The target was an RNA 2-O ribose methyltransferase substrate binding domain-containing protein from unclassified Candidatus Omnitrophota, or possibly one domain of it.

Target sequence: MLTSLHNPKIKEAVNLRESDYRKKSGLFLIEGRREFKLALTSQIEIKDVFLCLEFLEITDLPVELKKKGIITREVSSEVYNKIAFGNRKEGIVAIAREPRLSLTDLKLKNNSLLIVLEKIEKPGNLGAIVRTADASGADAVIASDSIIDIYNPNAVRSSLGALFTTQVVGAQAKEIIPWLRSNSIKIICALPRGDSSYTAVNFRESCAIVLGSEDKGLGDLWKDNADYRVRIPMLGESDSLNVATAAGVLLYEALRQRRSGLGYFGKPNHGPLSS

Starting minibinder sequence: MRRRHRTDDDDEEEMERFRKIMSPENPDYDPDGGLQFAEALEILYEWAWEDGFTEEEYEAMLQRLLRLQ

This is the structural model for those sequences.
Amino acid sequence: MLTSLHNPKIKEAVNLRESDYRKKSGLFLIEGRREFKLALTSQIEIKDVFLCLEFLEITDLPVELKKKGIITREVSSEVYNKIAFGNRKEGIVAIAREPRLSLTDLKLKNNSLLIVLEKIEKPGNLGAIVRTADASGADAVIASDSIIDIYNPNAVRSSLGALFTTQVVGAQAKEIIPWLRSNSIKIICALPRGDSSYTAVNFRESCAIVLGSEDKGLGDLWKDNADYRVRIPMLGESDSLNVATAAGVLLYEALRQRRSGLGYFGKPNHGPLSS
Amino acid sequence: MRRRHRTDDDDEEEMERFRKIMSPENPDYDPDGGLQFAEALEILYEWAWEDGFTEEEYEAMLQRLLRLQ
């Protein structure tokens, strides 16, 4: 059992809380039982696992990890509290290798649905959007000209592990736009003063929903290449939505249209369909 | 044959659930993240699907959810 903060593996885990160290090493942290279980059943290369048995519920996990040849290290509660990023005491922190997925690696379904996030700044928003993309059946999330690393510990946590079940890539807009065109994917930009309500645009065909930053909105490169410009009608006094909120509204509208039958939600009502 | 009539009590029960999810007292609260909104929106969407909301009903509940942020 590791009880010293001077142990080299503990220092490595602590250093991975810093973005410069993650970038240099190509490693990242996974905290939480749910997030780790999803990573374990994915293609993510898990390097090391730290277990605090005081916080860990009774499980077969140590036996499962040994079968997979994954190095596990038991740590004291004091050591665990120093390496854990959040305030959840689930007794699991792992070190994993960052996957190197590119645009050309993406697997697209017929009538693909993508969401593109220009210059996303907050890891929590990225994680929440990835979770929503997974839940709504989107094919991929693309971080356009990202300011943050995709596998930031806060993004892993806020995704509830959906980062390991959803295709997520980073790229530059100058690469993404031609790639979308070559795949016949429509560009649908969300803007506060878009030309139409989001419910009036066809999301049934291959499309990429594009969102800008909360502070600066979408840059001109994306706006100039939009096939459609949509708005989310606001009834309150706010002029803007949190980017994760906007992503959710648009992704679930796309899902609604793709599942639609009779009525707005596919069930009979007192009015005509699509009235 | 007749559509079930959704009541104000049904709506307030779900709004109370949304308030608990969105509350700063939620152990997973993240004021900058949006994870709580994503969870609440998923619940609203499935509720709308199960009960066959009209466009007006869905937008009304969505606007109420948006105001909780």

All structures and binding effects described here are computed predictions, and none was measured.

With A48V in place, the binder was predicted to bind the target far worse than the starting design, the initial incumbent. Ala48, in the binder's second helix, had packed against Phe265 in a target loop. With valine, no reliable binding arrangement emerged, suggesting that this close contact left little room for a branched side chain.

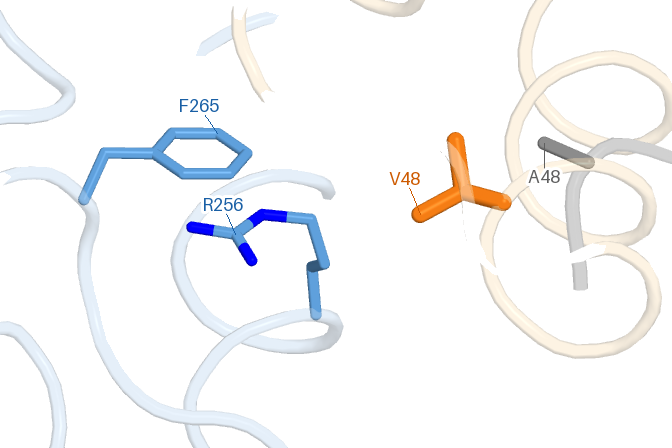
Close-up of A48V with target Arg256 and Phe265, showing the old side chain in gray, the new one in orange and target residues in blue. Throughout, dashed lines are the polar contacts of just the one model drawn; the discussion ignores those that don't recur across predictions.

Carrying Q69Y, the binder was predicted to bind much worse than the incumbent. Its terminal Gln69 had touched and hydrogen-bonded to target Thr245, whereas tyrosine made both kinds of contact with target Asn242. Binder Gln63 also lost its hydrogen bond to the backbone of target Leu235. These shifts did not readily explain so large a penalty.

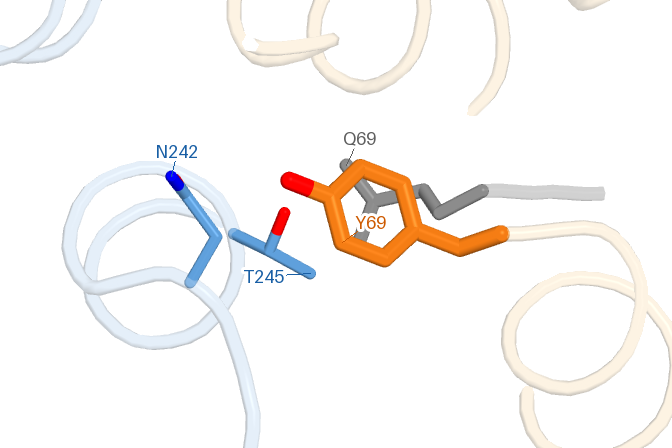
Close-up of Q69Y with target Asn242 and Thr245.

The binder bearing E55D was expected to engage the target about as tightly as the incumbent. In the binder's third helix, Glu55 had rested against target Tyr264, while the shorter aspartate formed a salt bridge with target Arg256. The two interactions may have been of similar value.

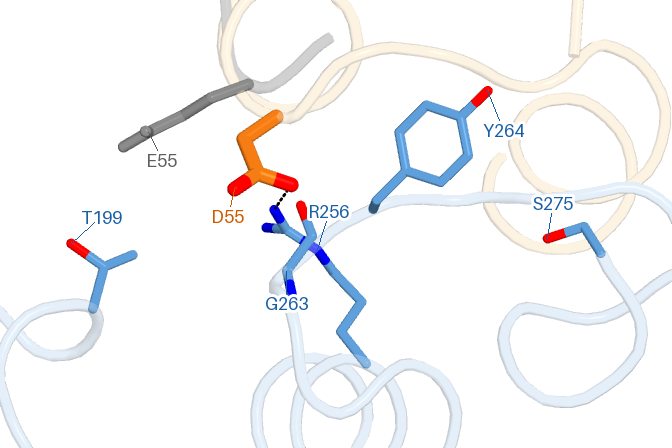
Close-up of E55D with target residues including Arg256 and Tyr264.

With Y45H in place, predicted binding was far weaker. Tyr45, in the binder's second helix, had packed against target Tyr252, Leu255, Arg256, Arg259 and Phe265. Histidine retained Tyr252 and Leu255 and hydrogen-bonded to Arg259, but gave up the remaining packing. Binder Ala48 and Trp49 also lost contact with Phe265, while binder Glu55 moved onto it from target Tyr264. The smaller, more polar ring probably filled this site too poorly to hold its neighbors in place.

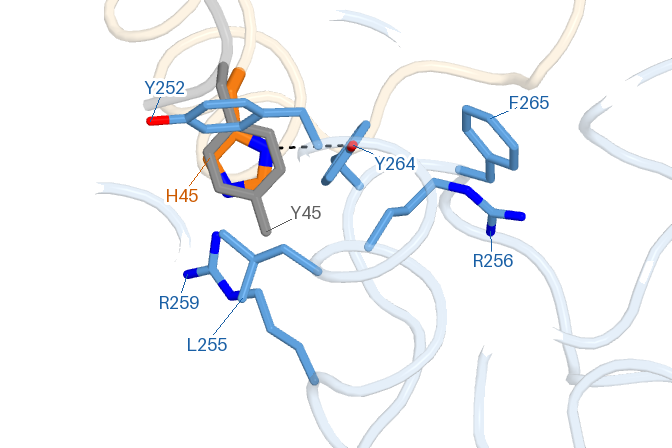
Close-up of Y45H with target residues including Tyr252, Leu255, Arg259 and Phe265.

Carrying Y58I, the binder was computed to bind far worse than the incumbent. Tyr58, in its third helix, had lain against target Phe265, and the isoleucine variant could not be placed on the target with confidence. A shorter, branched side chain presumably could not replace the contact between aromatic rings.

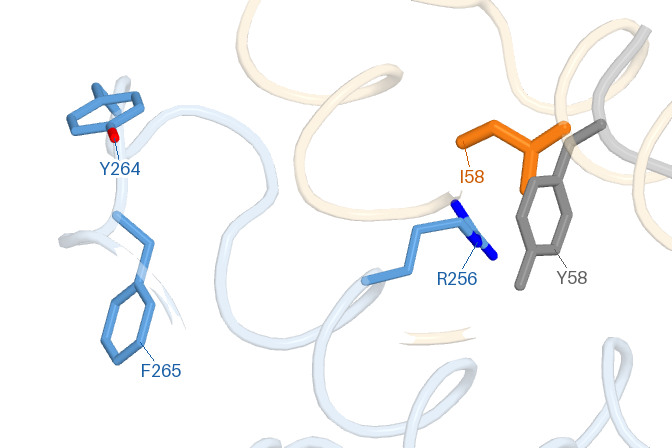
Close-up of Y58I with target Arg256, Tyr264 and Phe265.

The binder bearing E59K was predicted to engage the target roughly as tightly as the incumbent. Glu59, in the third helix, had hydrogen-bonded to target Tyr198; lysine instead touched target Thr199. Binder Glu55 left target Tyr264 for a salt bridge with target Arg256, which binder Tyr58 now also contacted, and the Gln63 bond to the target backbone disappeared. The tolerated charge reversal suggested that an acidic side chain was unnecessary here.

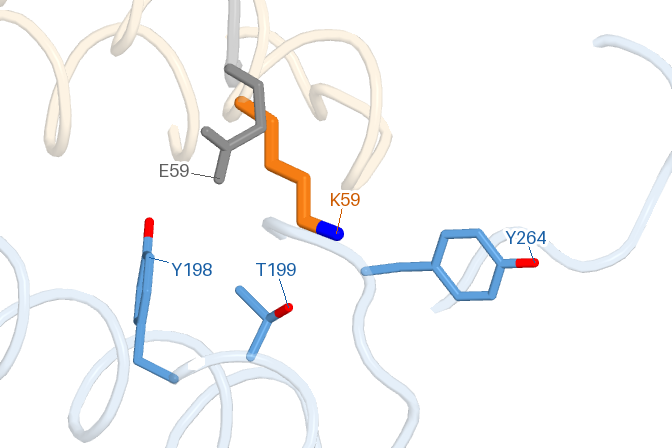
Close-up of E59K with target Tyr198, Thr199 and Tyr264.

With F37Y in place, modelled binding was essentially unchanged. Phe37, in the binder's second helix, had covered target Thr245 and Val249. Tyrosine kept only Thr245, but binder Leu41 reached both residues, and binder Tyr45 gained a hydrogen bond to target Arg259, perhaps compensating. Binder Gln69 lost its hold on Thr245, so that loss alone was unlikely to explain the Q69Y penalty.

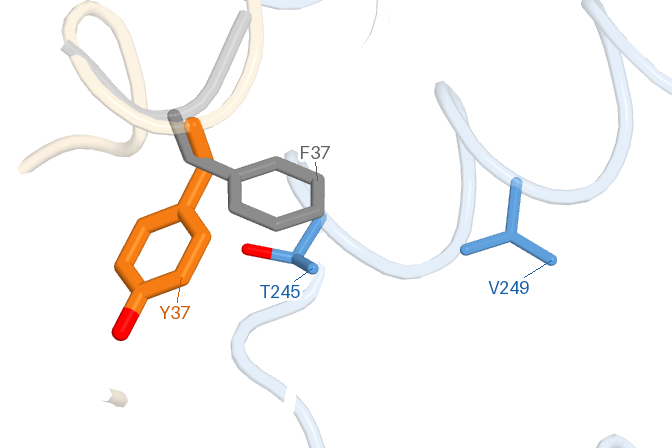
Close-up of F37Y with target Thr245 and Val249.

Carrying Y45I, the binder was expected to bind much worse than the incumbent. No dependable complex was obtained once the tyrosine spanning target Tyr252, Leu255, Arg256, Arg259 and Phe265 was removed. Together with Y45H, this implied that neither a small ring nor hydrophobicity alone sufficed, and that the site needed a large aromatic group.

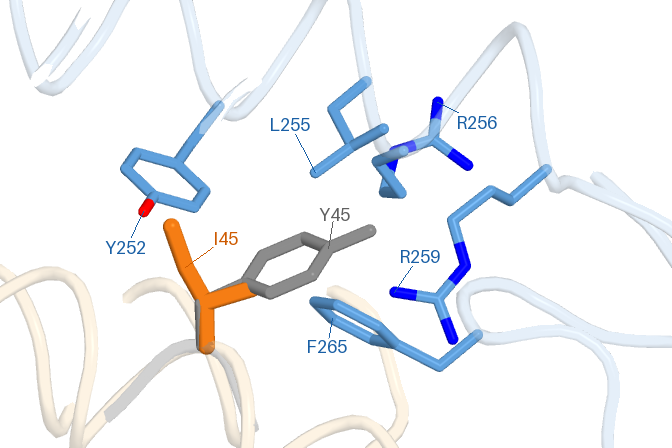
Close-up of Y45I, laid onto the incumbent's pose, with target Tyr252, Leu255, Arg256, Arg259 and Phe265.

The binder bearing E59Y was predicted to engage the target more tightly than the incumbent, and replaced it. In place of the glutamate's hydrogen bond to target Tyr198, tyrosine packed against target Thr199 and Glu253 and hydrogen-bonded to Glu253 and Arg256. Binder Glu46 lost its salt bridge to target Arg259. Binder Glu55 again left Tyr264 and, with Tyr58, settled against Arg256. Because that rearrangement had also accompanied the neutral E59K, the gain more likely came from the tyrosine's own ring and hydroxyl.

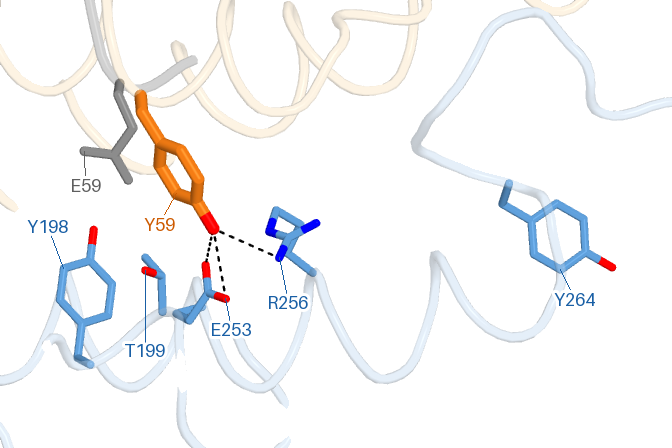
Close-up of E59Y with target residues including Tyr198, Thr199, Glu253 and Arg256.

With E39Y in place on the E59Y background, predicted binding stayed about the same. Glu39, in the binder's second helix, had only grazed target Arg131, and tyrosine found no consistent partner. A backbone hydrogen bond from binder Asp32 to target Asn125 was lost. Position 39 appeared too peripheral for a larger side chain to help.

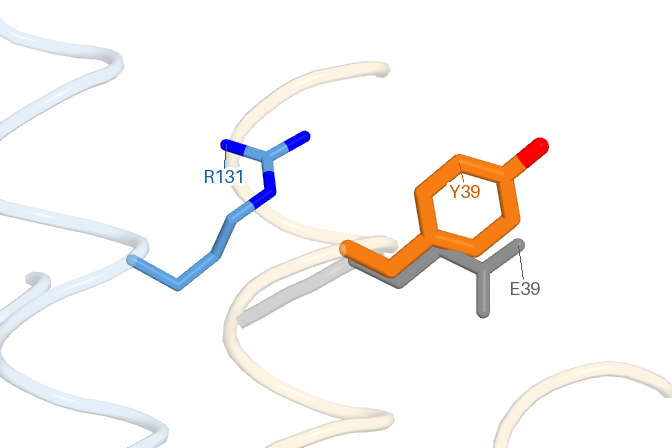
Close-up of E39Y with target Arg131.

Carrying L41Y, the binder was computed to bind far worse than the incumbent. Leu41, in its second helix, had sat against Gly248 and Tyr252 on a target helix, and tyrosine left the binding mode uncertain. Glycine lets a partner approach closely, and the resulting space was probably too tight for a bulky ring.

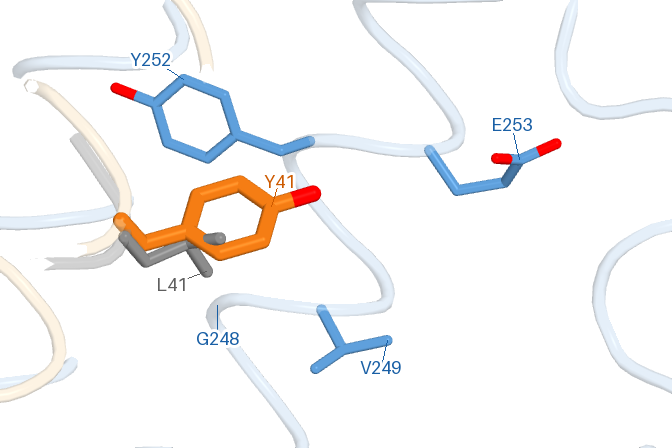
Close-up of L41Y with target Gly248, Val249, Tyr252 and Glu253.

The binder bearing L41I was expected to engage the target more tightly than the incumbent, and the mutation was carried forward with E59Y. Isoleucine kept the leucine's contacts with target Gly248 and Tyr252, so the visible changes lay elsewhere. Binder Phe37 reached Gly248, binder Leu66 met target Val249, and the backbone hydrogen bond of binder Asp32 moved from target Asn125 to Asn242. A side chain of the same size but different branching may have seated the binder more snugly.

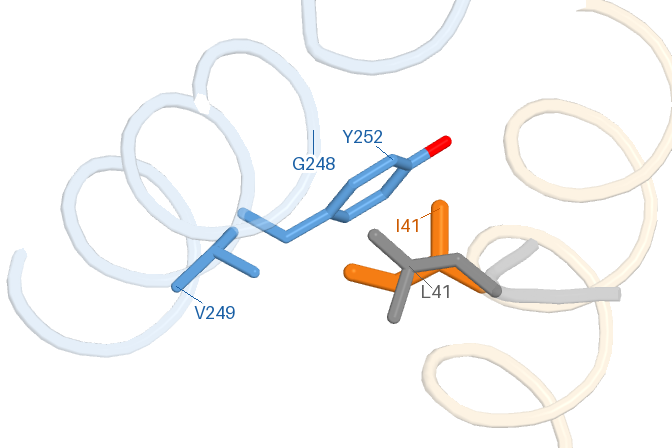
Close-up of L41I with target Gly248, Val249 and Tyr252.

With L66F in place, the binder was predicted to bind worse than the L41I/E59Y incumbent. Leu66, in the third helix, had packed against target Val249; phenylalanine instead contacted target Met234, Leu235 and Thr245. Binder Leu62 also reached Met234, and binder Tyr45 hydrogen-bonded to target Arg259. However, binder Phe37 lost its packing on target Gly248, and binder Gln69 its packing on Thr245. The larger ring may have disturbed the fit along this target helix by more than its new contacts repaid.

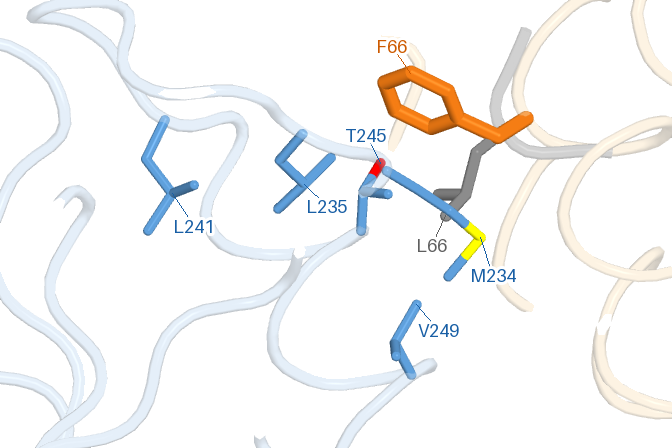
Close-up of L66F with target residues including Met234, Leu235, Thr245 and Val249.

Carrying L35E, the binder was modelled to bind much like the incumbent, which was retained. Leu35, in the second helix, had touched target Arg131 and Leu160, whereas glutamate touched target Ser158 and formed no salt bridge with Arg131. The hydrophobic contact at this position seemed to contribute little.

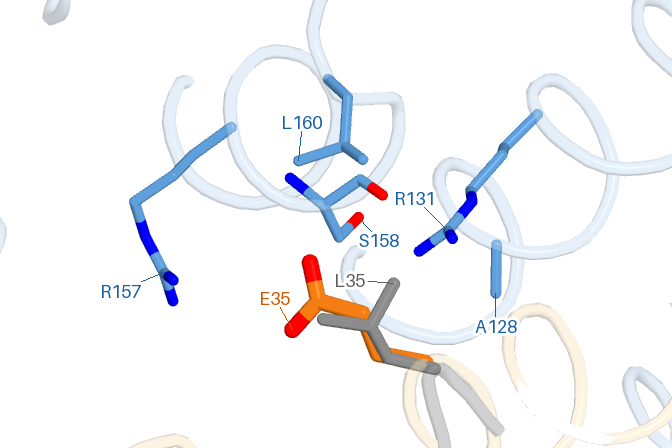
Close-up of L35E with target residues including Arg131, Ser158 and Leu160.

The best design overall was L41I/E59Y, which had a confidently modelled interface and was predicted to bind far better than the starting design.

Final sequence: MRRRHRTDDDDEEEMERFRKIMSPENPDYDPDGGLQFAEAIEILYEWAWEDGFTEEEYYAMLQRLLRLQ

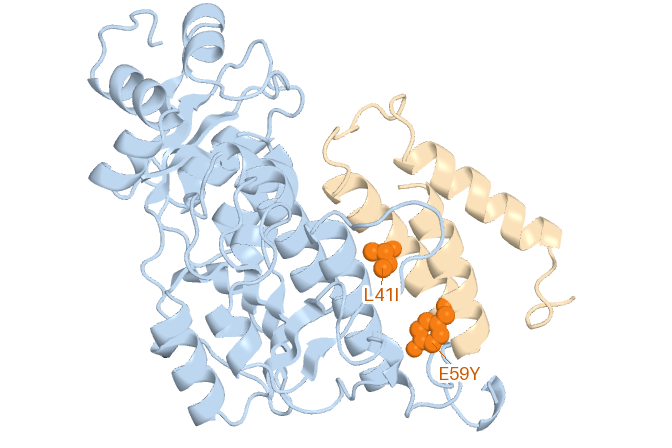
The whole final complex, with the target in pale blue, the binder in pale orange and the side chains changed by L41I/E59Y as orange spheres.

For this target, the predictions favored close packing along the helix running from Thr245 to Arg259 and around loop residue Phe265. On the binder, they favored large aromatics at positions 45 and 58 and a small residue at 48, all contacting target Phe265 alongside binder Trp49 and Phe53, which were not varied. Medium aliphatic side chains were preferred against target Gly248 and Val249, namely isoleucine at binder position 41 and leucine at 66, beside an aromatic at 37. Position 59 did best with tyrosine, which both packed and hydrogen-bonded near target Glu253 and Arg256. Binder positions 35, 39 and 55 tolerated the mutations tried, without predicted gain. The changes to avoid were smaller side chains at 45 or 58, added bulk at 41, 48 or 66, and tyrosine in place of the terminal Gln69.